Fitting a nanobody to a corynebacterial regulator

A surface rich in charged and polar groups poses a hard problem for a binder. Every such group that is covered gives up water and needs a replacement partner, while nonpolar side chains help only where their shapes fit. The target here, a predicted transcriptional regulator from Corynebacterium or possibly one domain of it, had many such groups. All structures were computed, and every verdict on binding came from those models rather than from measurement.

Target sequence: MLSSKDLPIYQRKADLFKGLAHPYRIRALEIIATNNEVSVGQITKEMDLEASHVSQHLKVLRKFGLVSSQREGLVVYYRLTYPEVADFLKVSRSLLKRMAGEDA

Starting nanobody: QVQLQESGGGLVQAGGSLRLSCVASGRTDNIEAMVWFRQAPGKERKFVAAIAGDETEYAESVKGRFTISRDNAKNTVHLQMNSLKPEDTAVYYCHSRDARNGQKYWGKGTQVTVSS

Co-folded model of the target and the binder:
Amino acid sequence: MLSSKDLPIYQRKADLFKGLAHPYRIRALEIIATNNEVSVGQITKEMDLEASHVSQHLKVLRKFGLVSSQREGLVVYYRLTYPEVADFLKVSRSLLKRMAGEDA
Amino acid sequence: QVQLQESGGGLVQAGGSLRLSCVASGRTDNIEAMVWFRQAPGKERKFVAAIAGDETEYAESVKGRFTISRDNAKNTVHLQMNSLKPEDTAVYYCHSRDARNGQKYWGKGTQVTVSS
Repeated sequence: MLSSKDLPIYQRKADLFKGLAHPYRIRALEIIATNNEVSVGQITKEMDLEASHVSQHLKVLRKFGLVSSQREGLVVYYRLTYPEVADFLKVSRSLLKRMAGEDA
Repeated sequence: QVQLQESGGGLVQAGGSLRLSCVASGRTDNIEAMVWFRQAPGKERKFVAAIAGDETEYAESVKGRFTISRDNAKNTVHLQMNSLKPEDTAVYYCHSRDARNGQKYWGKGTQVTVSS
């Protein structure tokens, strides 16, 4: 049972999952997690989406603290703020395989 | 896997001009931008100019005096520095990053000294 003392951490956890809850944001996170730092141009190319659409999803990820950006002149680079985000992606993939019955 | 090699530095009188070049070699297919930085003794490295595709950007302190360009080979970038001031004295570095993994590449730098 949630108490008023515990509510902020559960809300923070919910916000974390809210930041993750979009196919394009998951795809962007996987691109970033696979590489150390990735330019917005490269993310856009790999996702094969409109640049403004990718930028909006990256903004959401940044808002929820899942990624960080650094601008160098004309180019913006993204990295995972926390390596644990990559672990979420790995665990979720494993869980989905088990739910589909793909483990032997 | 990218090597950057600067040239064109030297000693010049105030008001004079120099042209720096940076040649990139190796696996350059993931390079989106070429950037010039400079570092005066005891100071942190500062942005000077960048070129990516047809777009350019300049630090306010050099705008109107410096011009960055890329030749047809796309592996060489130039920095034309006109109306040089003693304040422009620094080691000038060519810089790029791999767009896919963020790997940073720096040249060894070329000294520019502007005497009054």

Residues were numbered sequentially along each chain, without an antibody numbering scheme. Every swap was made in the nanobody, and each trial was built on the running best and compared with it. At first this was the starting design, which had no reliable placement on the target.

Following A52Y in CDR2, the binder was predicted to bind less tightly. A methyl group became a large phenolic ring, but neither version settled into a dependable pose, so no contact explained the decline.

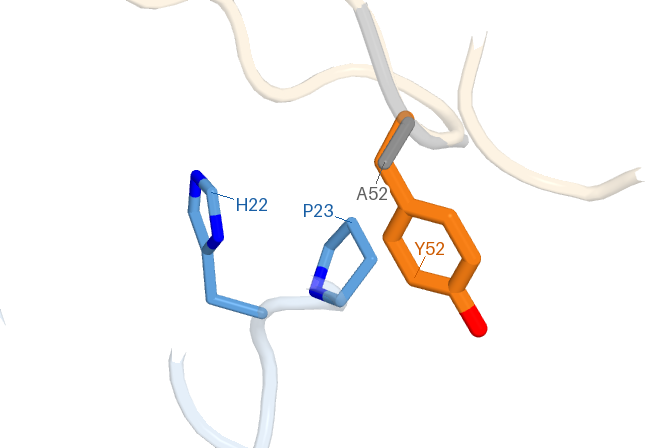
A52Y near target H22 and P23, with the old side chain gray, the new one orange and target residues blue. Here and below, any dashes link polar atoms that lie close in one sampled model; the discussion ignores those that don't recur across predictions.

For the A50V variant, also in CDR2, predicted affinity declined. Valine added a modest amount of branched hydrocarbon, and the binder's position remained uncertain.

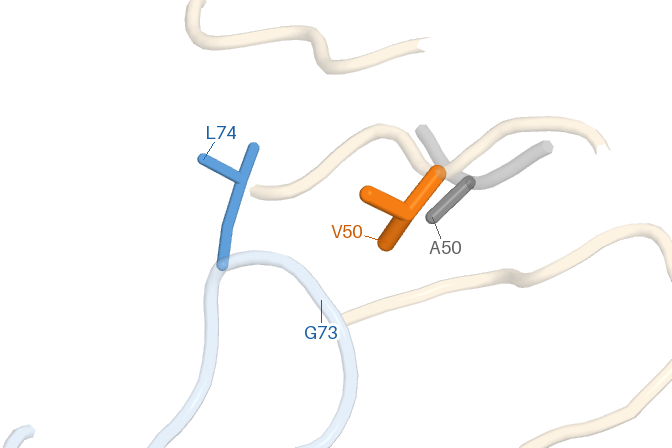
A50V with target G73 and L74.

As a result of R97I/A99K/G102R in CDR3, modelled affinity decreased. These swaps removed one positive charge and added two farther along the loop, without producing a credible interface.

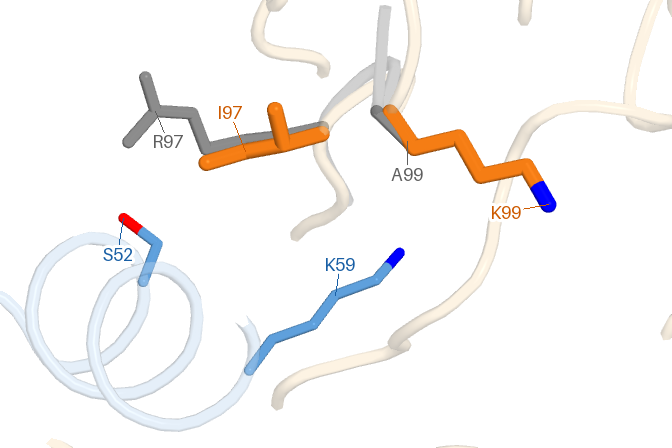
R97I and A99K with target S52 and K59.

Once A50Y/G102D was introduced, binding was expected to weaken. An aromatic ring entered CDR2 and an acid replaced a flexible glycine in CDR3, but neither could be assigned a partner with confidence.

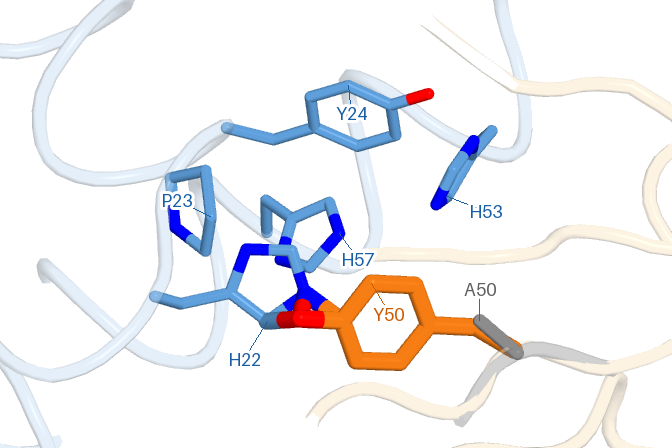
A50Y with target H22, P23, Y24, H53 and H57.

Following R100F, the computed binding was less tight. A long cation in CDR3 became a rigid nonpolar ring, and the binder still lacked a defined seat.

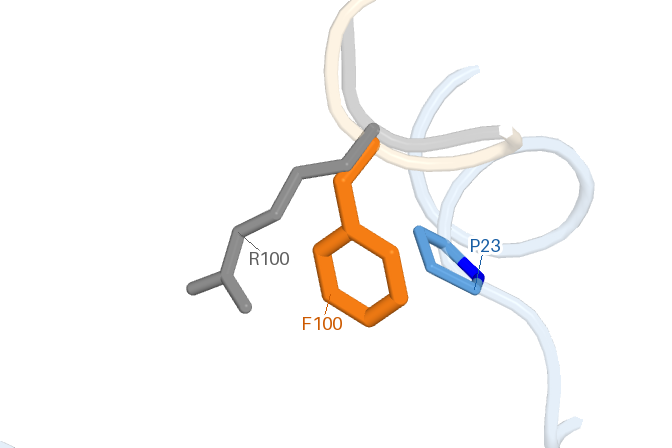
R100F with target P23.

For A50V/D98S/A99L, predicted affinity fell. The swaps added hydrocarbon to CDR2 and CDR3 and removed a negative charge, but this greasier surface found no convincing match.

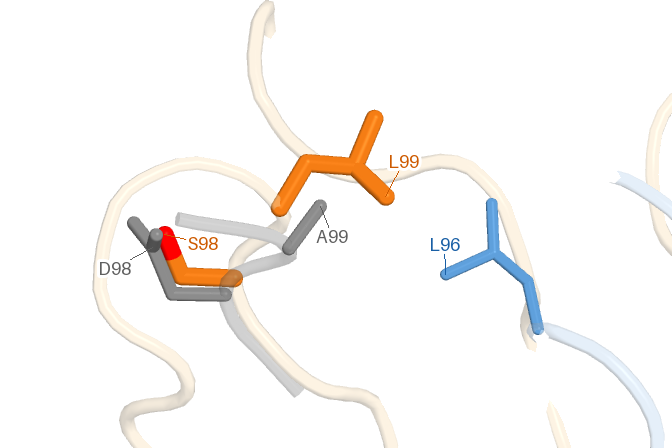
D98S and A99L with target L96.

As a result of R100Y/N101S, expected affinity decreased. Both new CDR3 side chains carried hydroxyls capable of hydrogen bonding, though the model was too uncertain to show whether they used them.

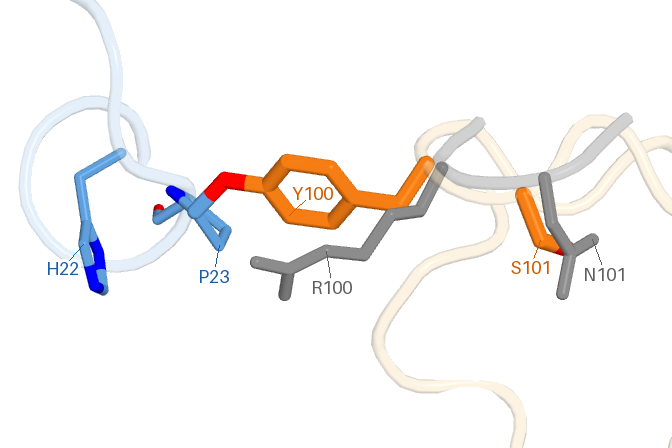
R100Y and N101S with target H22 and P23.

With E55P/E57D/K104I, binding was expected to drop below the running best. CDR2 gained a backbone-restricting proline and a shorter acid, while CDR3 lost a cation. The pose stayed unresolved.

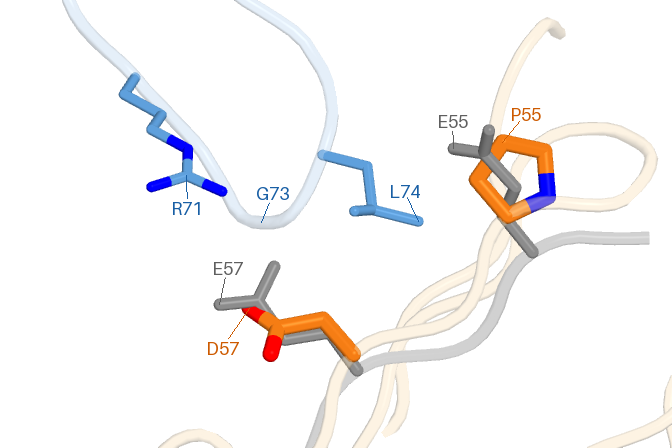
E55P and E57D with target R71, G73 and L74.

Following R100K/G102K, the binder was predicted to hold the target less tightly. The two lysines raised the positive charge of CDR3, yet no trustworthy charge pairing emerged.

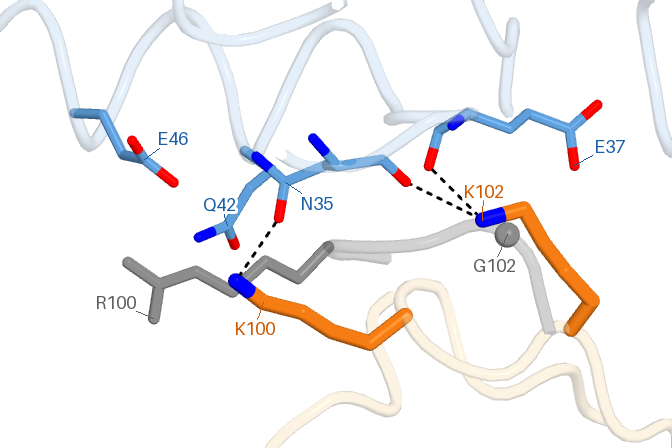
R100K and G102K with target N35, E37, Q42 and E46.

For A52V, modelled affinity declined. Like tyrosine before it, valine enlarged this CDR2 position without fixing the binder in place, and the cause of the decline remained unclear.

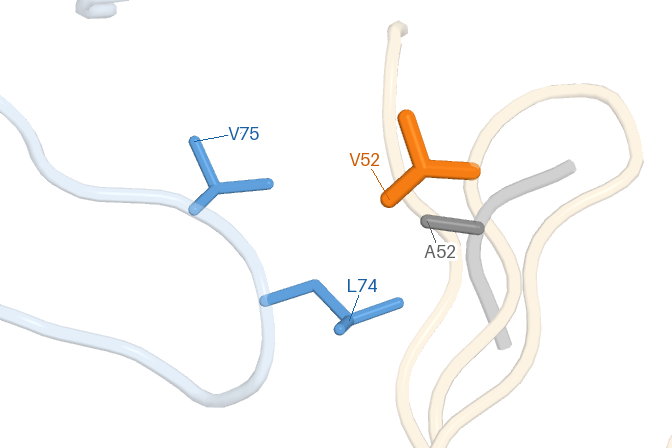
A52V with target L74 and V75.

As a result of R97N, predicted affinity decreased. The swap exchanged arginine's reach and charge in CDR3 for a short neutral amide, with no reliable contacts to compare.

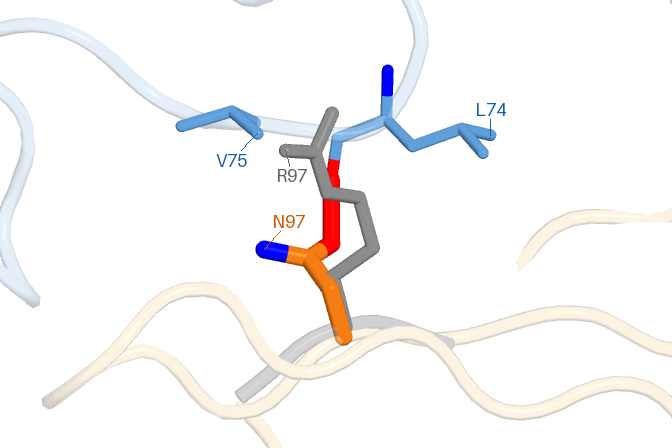
R97N with target L74 and V75.

Once H95F/A99V/R100K was made, binding was expected to decrease. CDR3 became more hydrophobic at two positions and kept a cation at the third, but its orientation on the target stayed in doubt.

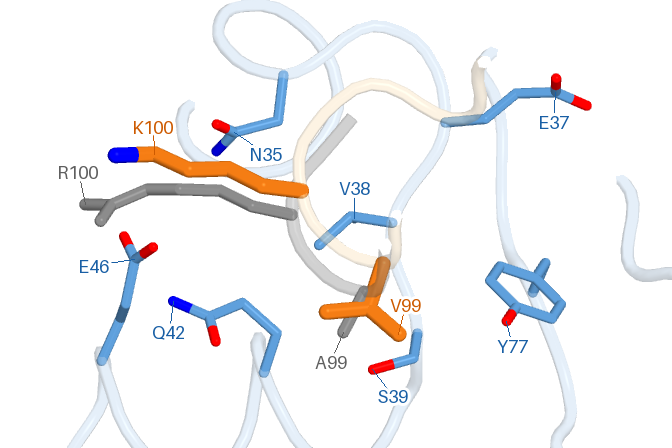
A99V and R100K with target N35, E37, V38, S39, Q42, E46 and Y77.

Following R97N/R100F/N101S, the predicted grip was weaker. Combining these previously tried swaps stripped two arginines from CDR3 and gave no interpretable interface. The starting design remained the running best.

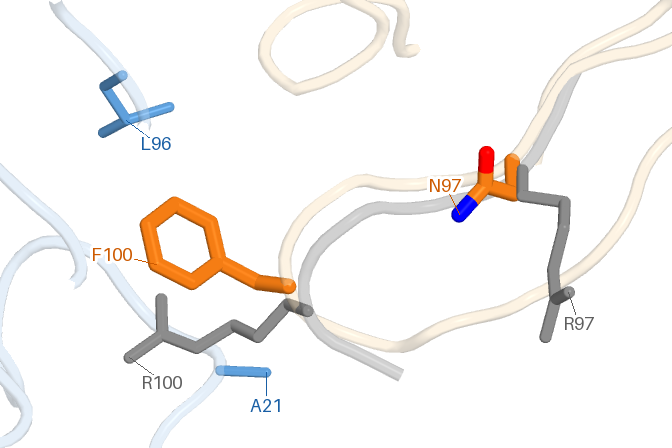
R97N and R100F with target A21 and L96.

For E55S/A99S/N101T, predicted affinity improved, and all three swaps were carried forward. Where no contacts had been assignable, a pose now emerged. In CDR2, S55 rested against target L74, in a loop between two strands. In CDR3, S99 made a backbone-to-backbone hydrogen bond with target S39, while T101 made one with target E37 and another hydrogen bond involving backbone with target N36.

CDR3 thus lay along a target loop, main chain against main chain, an arrangement that satisfies polar groups on both sides as water leaves. The smaller, uncharged residue at 55 may also have been easier to place beside a leucine than glutamate was. Because the swaps arrived together, none could be credited alone.

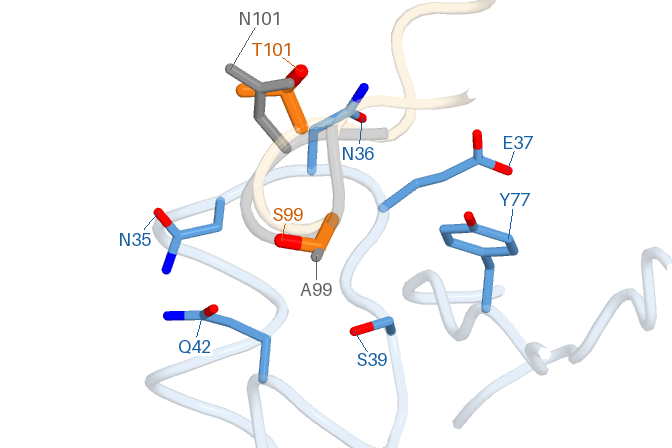
A99S and N101T with target N35, N36, E37, S39, Q42 and Y77.

As a result of H95Y/R100M in CDR3, modelled affinity increased, and the pair joined the running best. Binder H95 had hydrogen-bonded to E72 on a target strand, and Y95 kept such a bond while also packing against that residue. Binder R100 had touched and hydrogen-bonded to target N35 and formed a salt bridge with E46. M100 gave up those polar links and lay against N35, Q42 and E46, all in target helices.

Exposed salt bridges often yield little once the cost of shedding water is paid, so a flexible nonpolar chain may have served better, although the tyrosine could equally have supplied the gain. The prediction improved even though binder F47 lost contact with target G73, binder E57 lost its salt bridge to target R71, and binder R97 lost a hydrogen bond to target Q70.

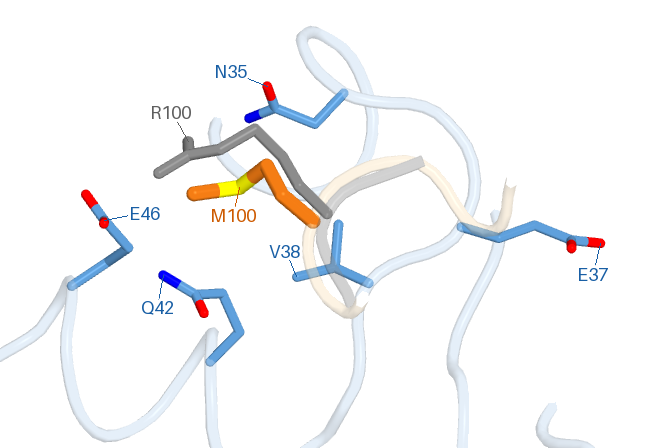
R100M with target N35, E37, V38, Q42 and E46.

Once D98G/S99G was introduced in CDR3, binding was expected to fall sharply, and the swaps were discarded. Binder D98 had only grazed target E37 and Y77, whereas S99 had bonded to the backbone of S39 and also hydrogen-bonded to Q42. The variant lost any dependable pose. Glycine can still make backbone bonds, but two in a row may have left the loop too mobile to present them, and the serine hydroxyl was gone as well.

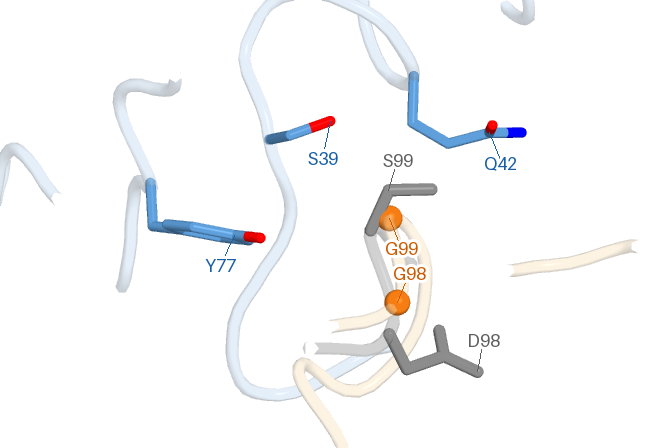
D98G and S99G with target S39, Q42 and Y77.

Following R97H in CDR3, the binder was predicted to bind far less tightly, and arginine was kept. R97 had formed salt bridges with both target E37 and E72 and packed against Y77, tying the target's loop and strands to a single side chain. With histidine, the binder could no longer be placed reliably. Being shorter and mostly neutral, it probably could not span the two acids. The earlier declines with isoleucine and asparagine here were consistent with that reading, though they had lacked poses to confirm it.

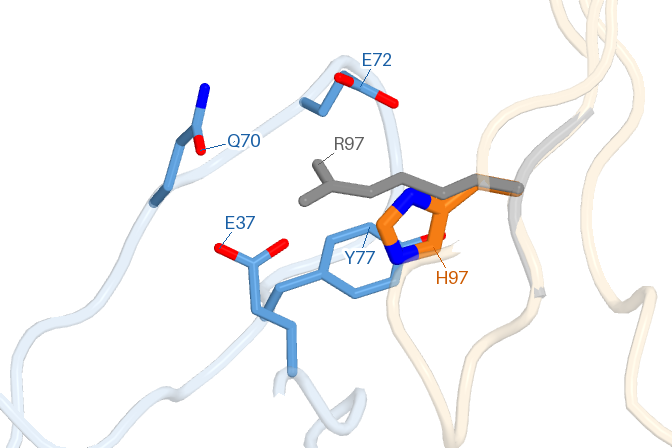
R97H, laid onto the earlier design's pose, with target E37, Q70, E72 and Y77.

For A33Q in CDR1, predicted affinity improved greatly, and the swap was retained. Alanine had scarcely reached target V75. Glutamine packed against that valine and hydrogen-bonded to the backbone of target E72 and L74, around the turn between the strands. Its methylenes and terminal amide apparently suited a spot offering both hydrocarbon and free main-chain groups. Elsewhere, framework F47 regained contact with target G73, while binder T101 lost its bond to target N36.

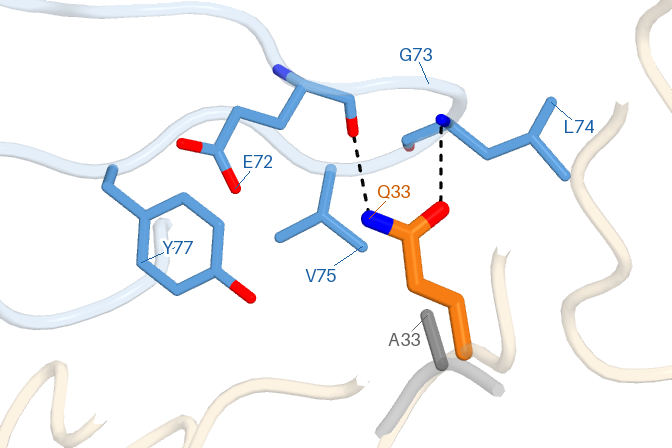
A33Q with target E72, G73, L74, V75 and Y77.

This variant was the best overall, carrying A33Q/E55S/H95Y/A99S/R100M/N101T. It was predicted to bind far better than the start, although its modelled interface was only moderately certain.

Final nanobody: QVQLQESGGGLVQAGGSLRLSCVASGRTDNIEQMVWFRQAPGKERKFVAAIAGDSTEYAESVKGRFTISRDNAKNTVHLQMNSLKPEDTAVYYCYSRDSMTGQKYWGKGTQVTVSS

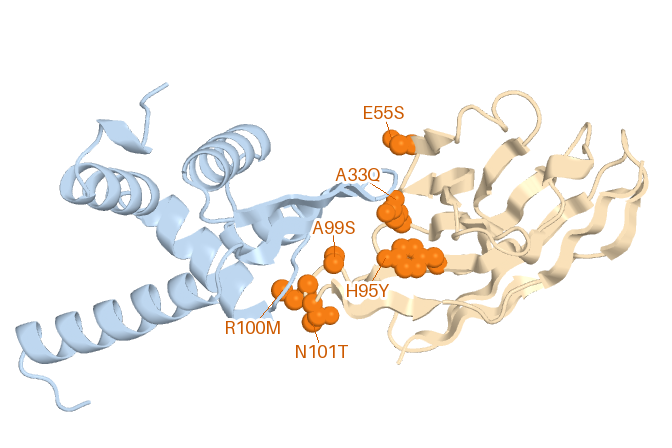
The final complex, with the target pale blue, the binder pale orange and side chains that differ from the start as orange spheres.

The predictions favored a binder that held both the target's E37–S39 loop and its E72–Y77 hairpin. At binder position 97 they favored arginine, long and charged enough to join target E37 and E72, with Y95 also engaging E72. At 33 they favored glutamine, whose amide could reach the hairpin backbone. Small residues at binder positions 50, 52 and 55 surrounded target L74, flanked by F47 against target G73 and by the acid E57, which paired with target R71 in the final model.

Along the target loop, the favored design offered main-chain partners from binder S99 and G102, a hydrogen bond from binder E32 to target S39, and a flexible methionine at 100 against the neighboring helices. The predictions argued against replacing R97, putting glycines at both 98 and 99, and, more tentatively because those poses were uncertain, enlarging the alanines at 50 and 52.